The target is a DUF4258 domain-containing protein, and the binder is an antibody Fv. Its site is mostly helical and spans two stretches of the target, one including a short loop and the other rich in charged residues.

Target sequence: MPRLTKHSITRLEQRCGVSKKNAPTVAKRAFKRGITHAETHGNLHRFLDTLYLSQKKGTNMRIYGNAVYVFKEDVLITVINIPKNLMEDVKELKKMKGIS

Starting design: VH: EVQLVESGGGLVQPGGSLRLSCAASGFTQKRNHAHWVRQAPGKGLEWVARIRLRSGATNYADSVKGRFTISADTSKNTAYLQMNSLRAEDTAVYYCARDGYNYRYDQLAYWGQGTLVTVSS VL: DIQMTQSPSSLSASVGDRVTITCRASQDIYGAVAWYQQKPGKAPKLLIYSKKRLPSGVPSRFSGSGSGTDFTLTISSLQPEDFATYYCQQDWSNKYTFGQGTKVEIK

Predicted structure:
């Protein structure tokens, strides 16, 4: 079960409209069901590569909903909005994986 | 082994229509995007349109939006460009292109030899 | 729309010269730049993808670099077969954009 920081709870509310009450549930779903960095391709993968290089070593990322969930081990560190031009790529990957 | 062959170019009057075809071989169909790129005589390359072969989603350059339609028939491994309301400035060699087989990156790795469209009175 | 501004528009060089062509994007494109070579009467050929990667069969004298909005194609030692027009292209947006081209001519 992923743990959350005060920062990541704030970002979930600001960027994803996720209430503090619902934040743990959404983070758990993102960790379990999210699209991994390795599963991405094209410009979506380039974007995640850039984010990875800007983060400390050992982070892992999940795409869930319309955002990137950045974890270190089992801790949600932050949530980052996905650029608009990449959202069609996200939609196609969700279809391929059978998630909404 | 990968081959792209354009056809359907020719001379057409302004306001006319033309349909280009791009027959492809050697691709795994559902992971590629098909593109059209044009080059006016003596000018640079201009991207025209893309279709995502898996989803059917399309994108167009502003210069052709509303006049041109990209489509694909995956059973025939063929992409099409329907060009309507043609103008003199649409005169160009039209290339079809496909992105590479490497699903991690989009690039125009495969190109046909081009077909000439001339729009002239 | 993302504009790609390529410079120079043309250059003259001798066999063996080091040639540098630059391309500037109107916004950050996260390294989503490709370079193409085109010879007269022929289709373009992919030369560099994803900023710095070479497709199989492209000579190692070609290299790409850059970050943010500024990208460079370098030919370390120009060969007779390298006289061509070179185009940069962004593939970050859903509306792909080419630079205006750089014609490399024999001096």
């Amino acid at each position: 079960m992923p743990r959350l920081t005060k920062h990541s709870i704030t970002r979930l509310e600001q960027r994803c409209g996720v209430s503090k009450k619902n934040a743990p549930t959404v983070a758990k779903r993102a960790f379990k069901r999210g699209i991994t960095h390795a599963e991405t391709h094209g410009n979506l993968h380039r974007f995640l590569d850039t984010l990875y290089l800007s983060q400390k070593k050992g982070t892992n990322m999940r795409i869930y909903g319309n955002a990137v969930y950045v974890f270190k081990e089992d801790v949600l560190i932050t949530v980052i909005n996905i650029p608009k031009n990449l959202m069609e790529d996200v939609k196609e990957l969700k279809k391929m994986k059978g998630i909404s | 082994e990968v081959q792209l062959v354009e056809s359907g170019g020719g001379l057409v009057q302004p306001g006319g229509s033309l349909r280009l075809s791009c027959a492809a071989s050697g691709f795994t169909q559902k992971r590629n995007h098909a593109h059209w790129v044009r080059q006016a005589p003596g000018k640079g390359l201009e991207w025209v349109a893309r279709i995502r072969l898996r989803s059917g989603a399309t994108n167009y350059a502003d210069s052709v939006k509303g006049r041109f339609t990209i489509s694909a028939d995956t059973s025939k491994n063929t992409a099409y460009l329907q060009m309507n309301s043609l103008r003199a400035e649409d005169t160009a060699v039209y290339y079809c292109a496909r992105d590479g087989y490497n699903y991690r990156y989009d690039q125009l790795a495969y190109w046909g030899q081009g077909t000439l469209v001339t729009v002239s009175s | 729309d993302i504009q790609m501004t390529q410079s120079p528009s043309s250059l003259s060089a001798s066999v063996g010269d080091r040639v540098t062509i630059t391309c500037r994007a109107s916004q950050d494109i996260y390294g989503a730049v490709a370079w193409y070579q085109q010879k007269p009467g022929k289709a373009p050929k992919l030369l560099i993808y994803s900023k710095k990667r070479l497709p199989s069969g492209v000579p190692s004298r070609f290299s790409g670099s850059g970050s943010g909005t500024d990208f460079t194609l370098t030919i370390s030692s120009l060969q007779p077969e390298d006289f061509a027009t070179y185009y940069c292209q962004q593939d970050w947006s859903n509306k792909y954009t080419f630079g205006q081209g750089t014609k490399v001519e024999i001096k």

Every structure and every effect on binding here is a model's prediction, and none has been measured. Numbering runs sequentially along each chain, without an antibody numbering scheme.

At the outset, the light chain meets target Asn43, Arg46, Phe47, Thr50 and the region around Asn85. Heavy-chain CDR-H3 lies against the target loop at His41 and Gly42, while CDR-H2 faces target Glu88, Asp89, Glu92 and Met96.

The light-chain swap R53S leaves predicted binding about the same. Neither side chain at this CDR-L2 position keeps a steady contact with the target, so the charge presumably matters little. The starting design remains the running best.

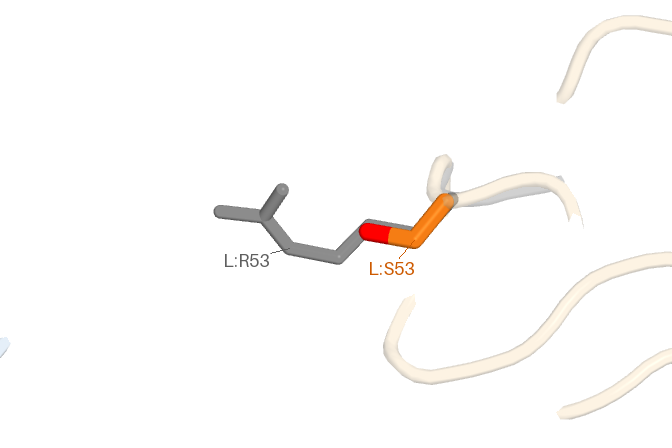
Light-chain R53S, with the old side chain gray and the new one orange; target residues, blue in the close-ups, are too distant to appear here. In every panel, a dashed line is a polar contact in that particular model; the text follows the consensus of the predictions, so the two can differ.

Light-chain Y30L, in CDR-L1, is predicted to boost binding. Tyrosine packs against target Phe47 and Thr50, and leucine keeps both contacts while adding Arg46. A smaller, branched hydrophobe may fit more closely between the phenyl ring and the arginine's aliphatic stem. Leu30 is carried forward.

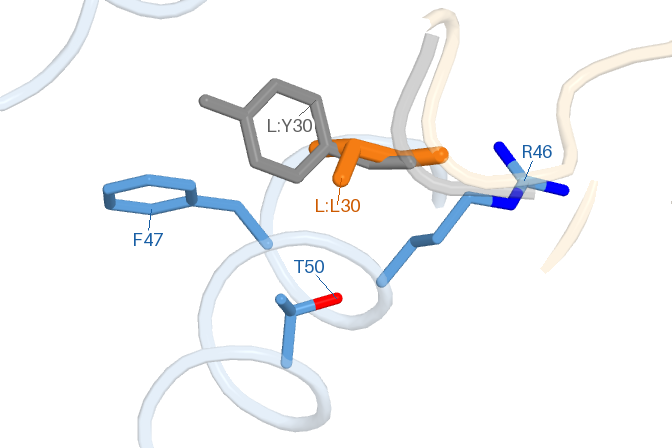
Light-chain Y30L beside target Arg46, Phe47 and Thr50.

With heavy-chain R54F, the modelled interface improves. In CDR-H2, arginine lies against target Met96 alone, whereas phenylalanine also reaches Glu92 and Lys95. The ring probably suits the methionine and the carbon chains of its neighbours, without bringing a positive charge near the lysine. Heavy-chain Arg50 and Arg52 also gain salt bridges to target Glu88, which loses its contact with heavy-chain Ala57. Phe54 joins the running best.

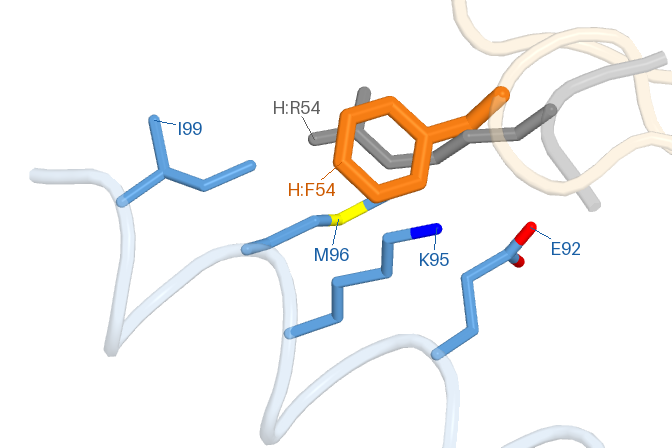
Heavy-chain R54F with target Glu92, Lys95, Met96 and Ile99.

Heavy-chain H33S is predicted to be tolerated, ranking about level. The CDR-H1 histidine only grazes target Glu92, and serine makes no lasting contact. Heavy-chain Arg52 loses its salt bridge to Glu92, perhaps offset by a new hydrogen bond from heavy-chain Arg104 to the target's Thr40 backbone. His33 stays.

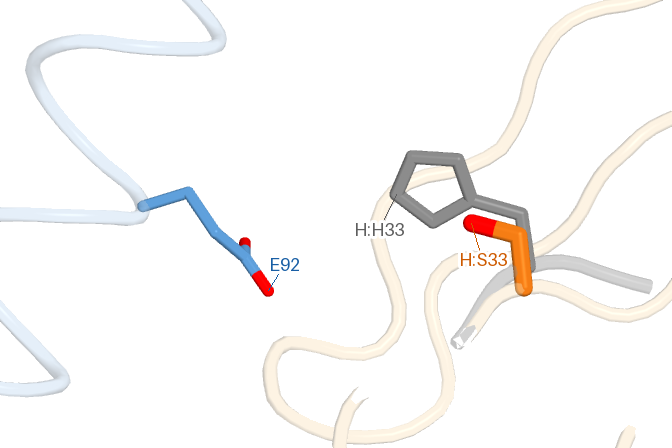
Heavy-chain H33S near target Glu92.

Light-chain L30E is expected to reduce affinity sharply. Leucine rests on target Arg46 and Phe47, but glutamate merely brushes Arg46 and Thr50, forming no salt bridge. Light-chain Ala32 also loses its packing with Arg46. Since tyrosine and leucine both cover Phe47, this spot seems to need a nonpolar surface despite the nearby positive charge. Leu30 is kept.

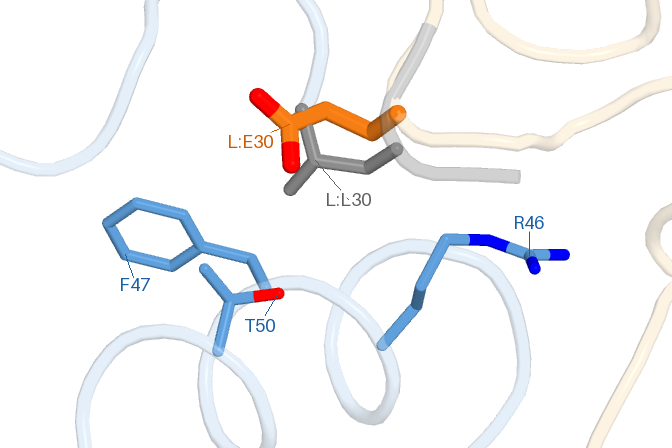
Light-chain L30E with target Arg46, Phe47 and Thr50.

The design with light-chain W92S ranks far worse. In CDR-L3, tryptophan packs against target Asn43, Asn85 and Leu86 and makes a backbone hydrogen bond to Asn85. With serine, the model cannot place the binder reliably, so there are no new contacts to compare. The indole spans both stretches of the site and may anchor the complex. Trp92 stays.

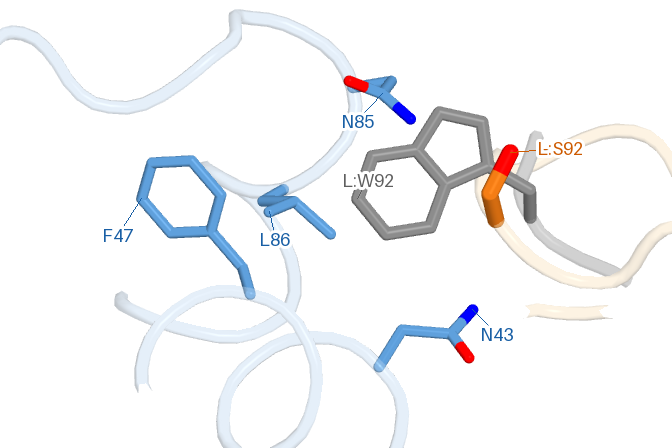
Light-chain W92S among target Asn43, Phe47, Asn85 and Leu86.

Heavy-chain L108I is predicted to be advantageous. Neither residue at this CDR-H3 position steadily touches the target, so the effect is presumably indirect, perhaps through a shift in the loops. Heavy-chain Arg31 now packs against target His41 and Glu92 and forms a salt bridge with the latter. Meanwhile, heavy-chain Phe54 and Ser55 lose their packing and hydrogen bond, respectively, with Glu92. This design becomes the running best.

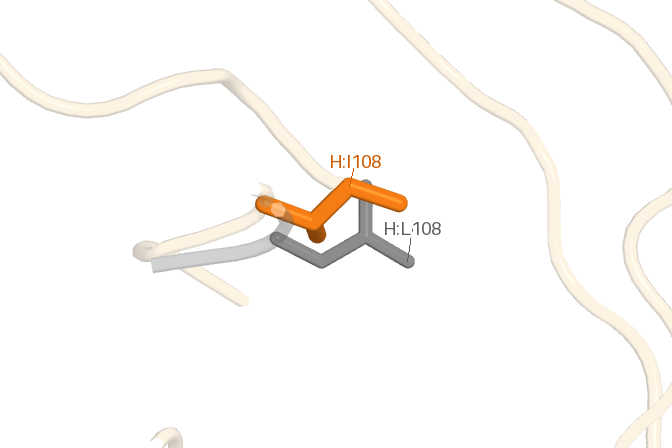
Heavy-chain L108I, with no target residue near enough to draw.

Heavy-chain R104K is predicted to diminish binding. Lysine preserves this CDR-H3 residue's backbone hydrogen bond with target Gly42 and its packing on His45, but loses arginine's hydrogen bond to His45. Heavy-chain Arg31 also lets go of target Glu92, though light-chain Gly31 gains a backbone hydrogen bond to target Arg46. Positive charge alone appears insufficient, and Arg104 remains.

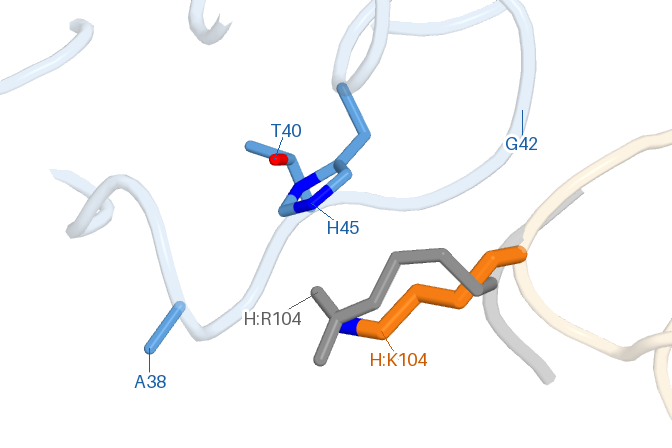
Heavy-chain R104K with target Ala38, Thr40, Gly42 and His45.

The modelled interface deteriorates with heavy-chain R104L. Like lysine, leucine keeps the backbone bond to target Gly42 and lies against His45 without hydrogen bonding to it. Heavy-chain Phe54 regains target Glu92 as heavy-chain Arg31 loses it. Both swaps suggest that arginine's guanidinium group matters, directly or by steadying the pose, and neither is adopted.

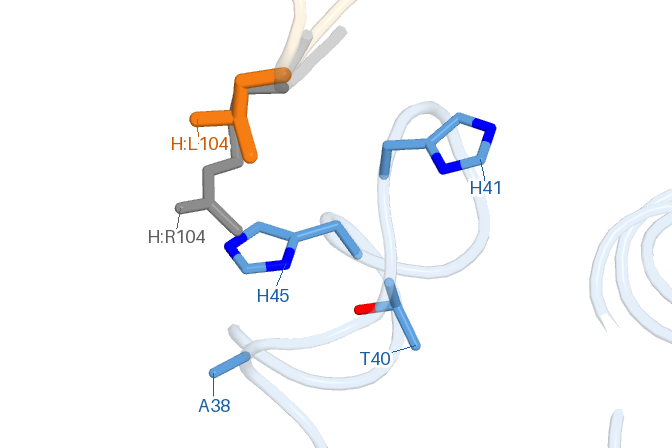
Heavy-chain R104L with target Ala38, Thr40, His41 and His45.

Heavy-chain F54R, a return to the starting residue, ranks worse. Phenylalanine packs against target Lys95 and Met96 and makes a backbone hydrogen bond to Lys95, while arginine only skims Met96. Heavy-chain Ser55 and Ala57 recover their earlier contacts, but heavy-chain Arg31 leaves target Glu92 and Met96. The ring is thus favored in both backgrounds and is retained.

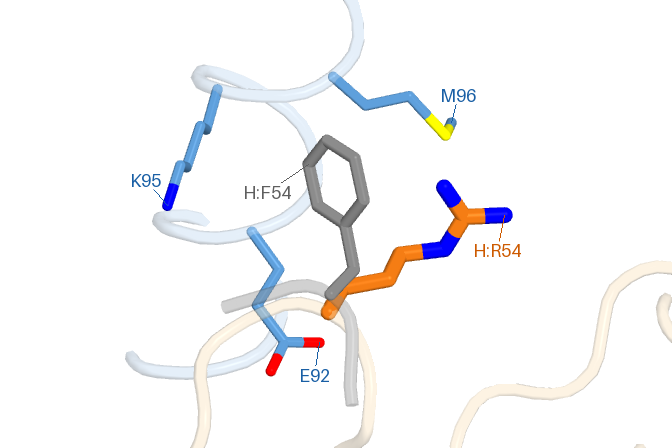
Heavy-chain F54R beside target Glu92, Lys95 and Met96.

Light-chain A32Q, in CDR-L1, is predicted to be severely damaging. Both residues pack against target Arg46, but with glutamine, light-chain Ser50 loses its hydrogen bond to that arginine. Heavy-chain contacts rearrange too, with Arg31 giving up target Glu92 to Phe54 and Ser55. The longer side chain may crowd Arg46, so alanine's small size is a likely asset. Ala32 stays.

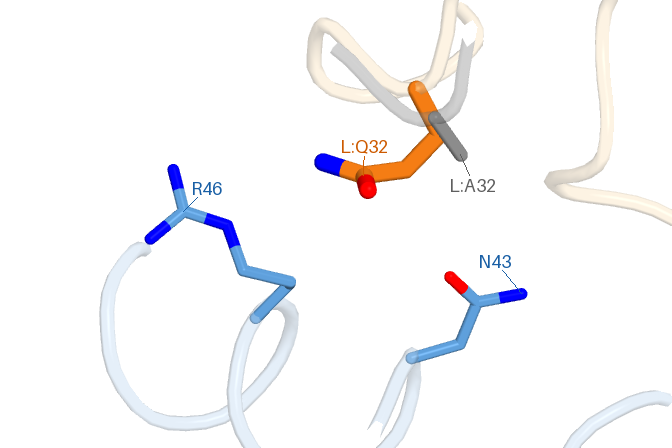
Light-chain A32Q with target Asn43 and Arg46.

Light-chain S93D makes little difference to predicted affinity. Serine and aspartate alike sit at the fringe of target Asn85, which may explain why CDR-L3 accepts the charge. Neighbouring light-chain Trp92 loses a backbone hydrogen bond to target Asn43 at no evident cost. The running best is unchanged.

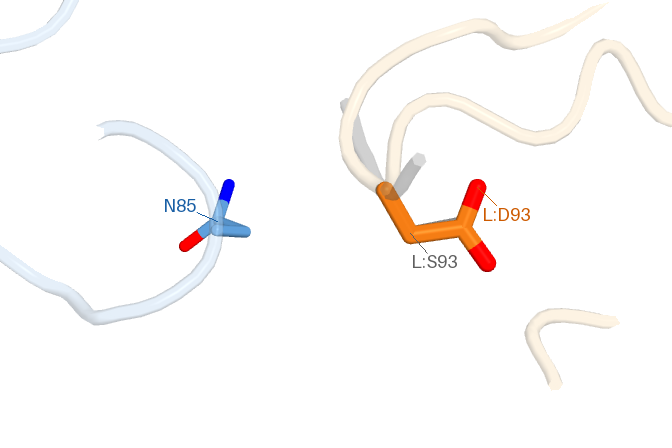
Light-chain S93D near target Asn85.

Heavy-chain D106S is expected to reduce affinity. The CDR-H3 aspartate sits close to the like charge of target Asp89, and serine removes that pairing while making only marginal contact with target Gly42. These local contacts do not explain the result, although heavy-chain Arg31 again cedes target Glu92 to Ser55. Asp106 is kept.

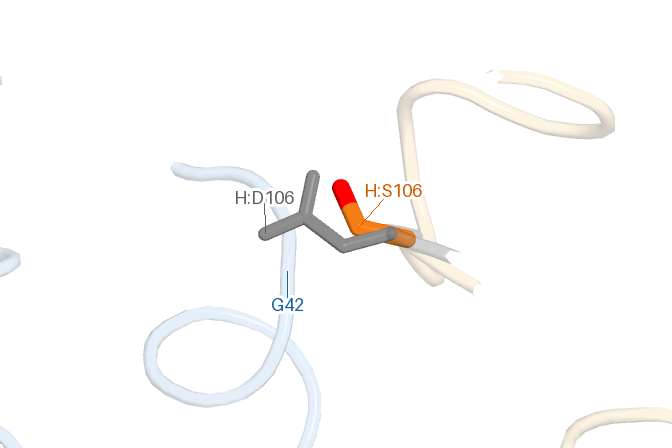
Heavy-chain D106S near target Gly42.

With light-chain W92Y, the modelled interface deteriorates greatly. Tyrosine retains the backbone hydrogen bond to target Asn43 but loses the one to Asn85, along with tryptophan's packing on Asn43, Asn85 and Leu86. Light-chain Asn94 also loses its bond to the Asn85 backbone. Taken with the serine swap, this suggests a need for the indole's size and shape, beyond aromatic character. Trp92 remains.

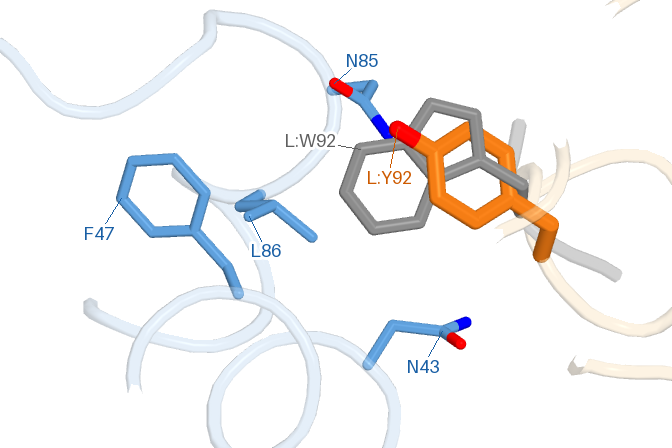
Light-chain W92Y among target Asn43, Phe47, Asn85 and Leu86.

Heavy-chain R31A is predicted to diminish binding. From CDR-H1, arginine packs against target His41, Glu92 and Met96 and forms salt bridges with Asp89 and Glu92. Alanine holds none of these. Heavy-chain Phe54 and Ser55 return to Glu92, and heavy-chain Asp106 bonds to His41, apparently without compensating. A long, positive side chain seems suited to this acidic patch, and Arg31 stays.

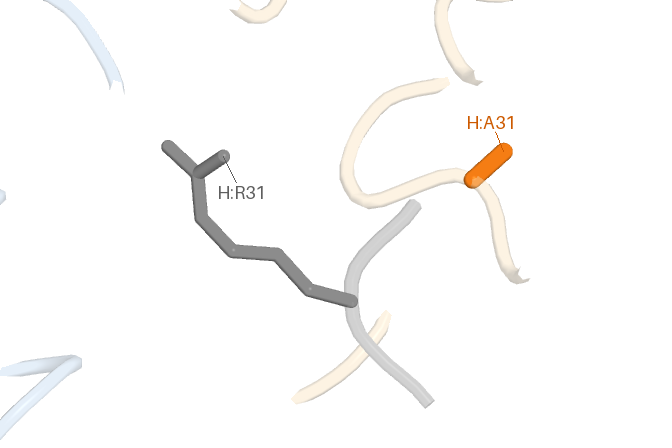
Heavy-chain R31A, with the old binder laid onto the new pose and no target residue near enough to draw.

The best design overall carries light-chain Y30L with heavy-chain R54F and L108I. It ranks far better than the start, and its interface is predicted with confidence.

Final design: VH: EVQLVESGGGLVQPGGSLRLSCAASGFTQKRNHAHWVRQAPGKGLEWVARIRLFSGATNYADSVKGRFTISADTSKNTAYLQMNSLRAEDTAVYYCARDGYNYRYDQIAYWGQGTLVTVSS VL: DIQMTQSPSSLSASVGDRVTITCRASQDILGAVAWYQQKPGKAPKLLIYSKKRLPSGVPSRFSGSGSGTDFTLTISSLQPEDFATYYCQQDWSNKYTFGQGTKVEIK

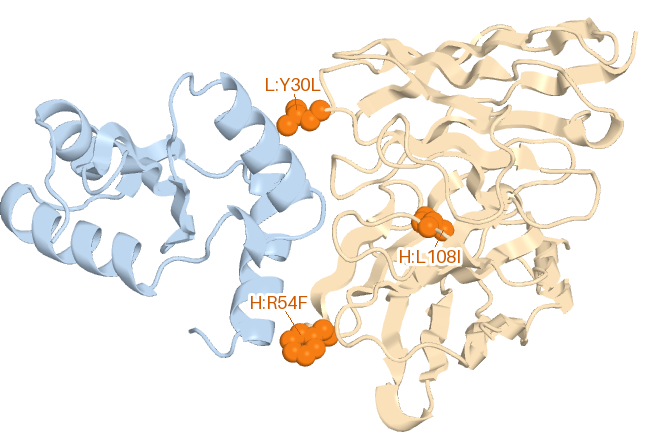
The final complex, with the target pale blue, the binder pale orange and the side chains that differ from the start as orange spheres.

On the light chain, the predictions favor tryptophan at 92 against target Asn43, Asn85 and Leu86, a compact hydrophobe at 30 over target Arg46 and Phe47, and a small residue at 32 beside Arg46. On the heavy chain, they favor phenylalanine at 54 against target Lys95 and Met96, arginine at 104 by target His45, and arginine at 31 facing target Asp89 and Glu92. Heavy-chain Arg52 pairs with the same acids but is untested. Heavy-chain Ile108 and Asp106 are preferred for reasons that seem indirect, while light-chain 53 and 93 and heavy-chain 33 each tolerate the swap tried.

The largest predicted losses come from replacing light-chain Trp92, putting an acid at light-chain 30 or enlarging light-chain Ala32, so these are the changes to avoid most. Loss of the salt bridge between heavy-chain Arg31 and target Glu92 also recurs among lower-ranked designs and is a useful warning sign.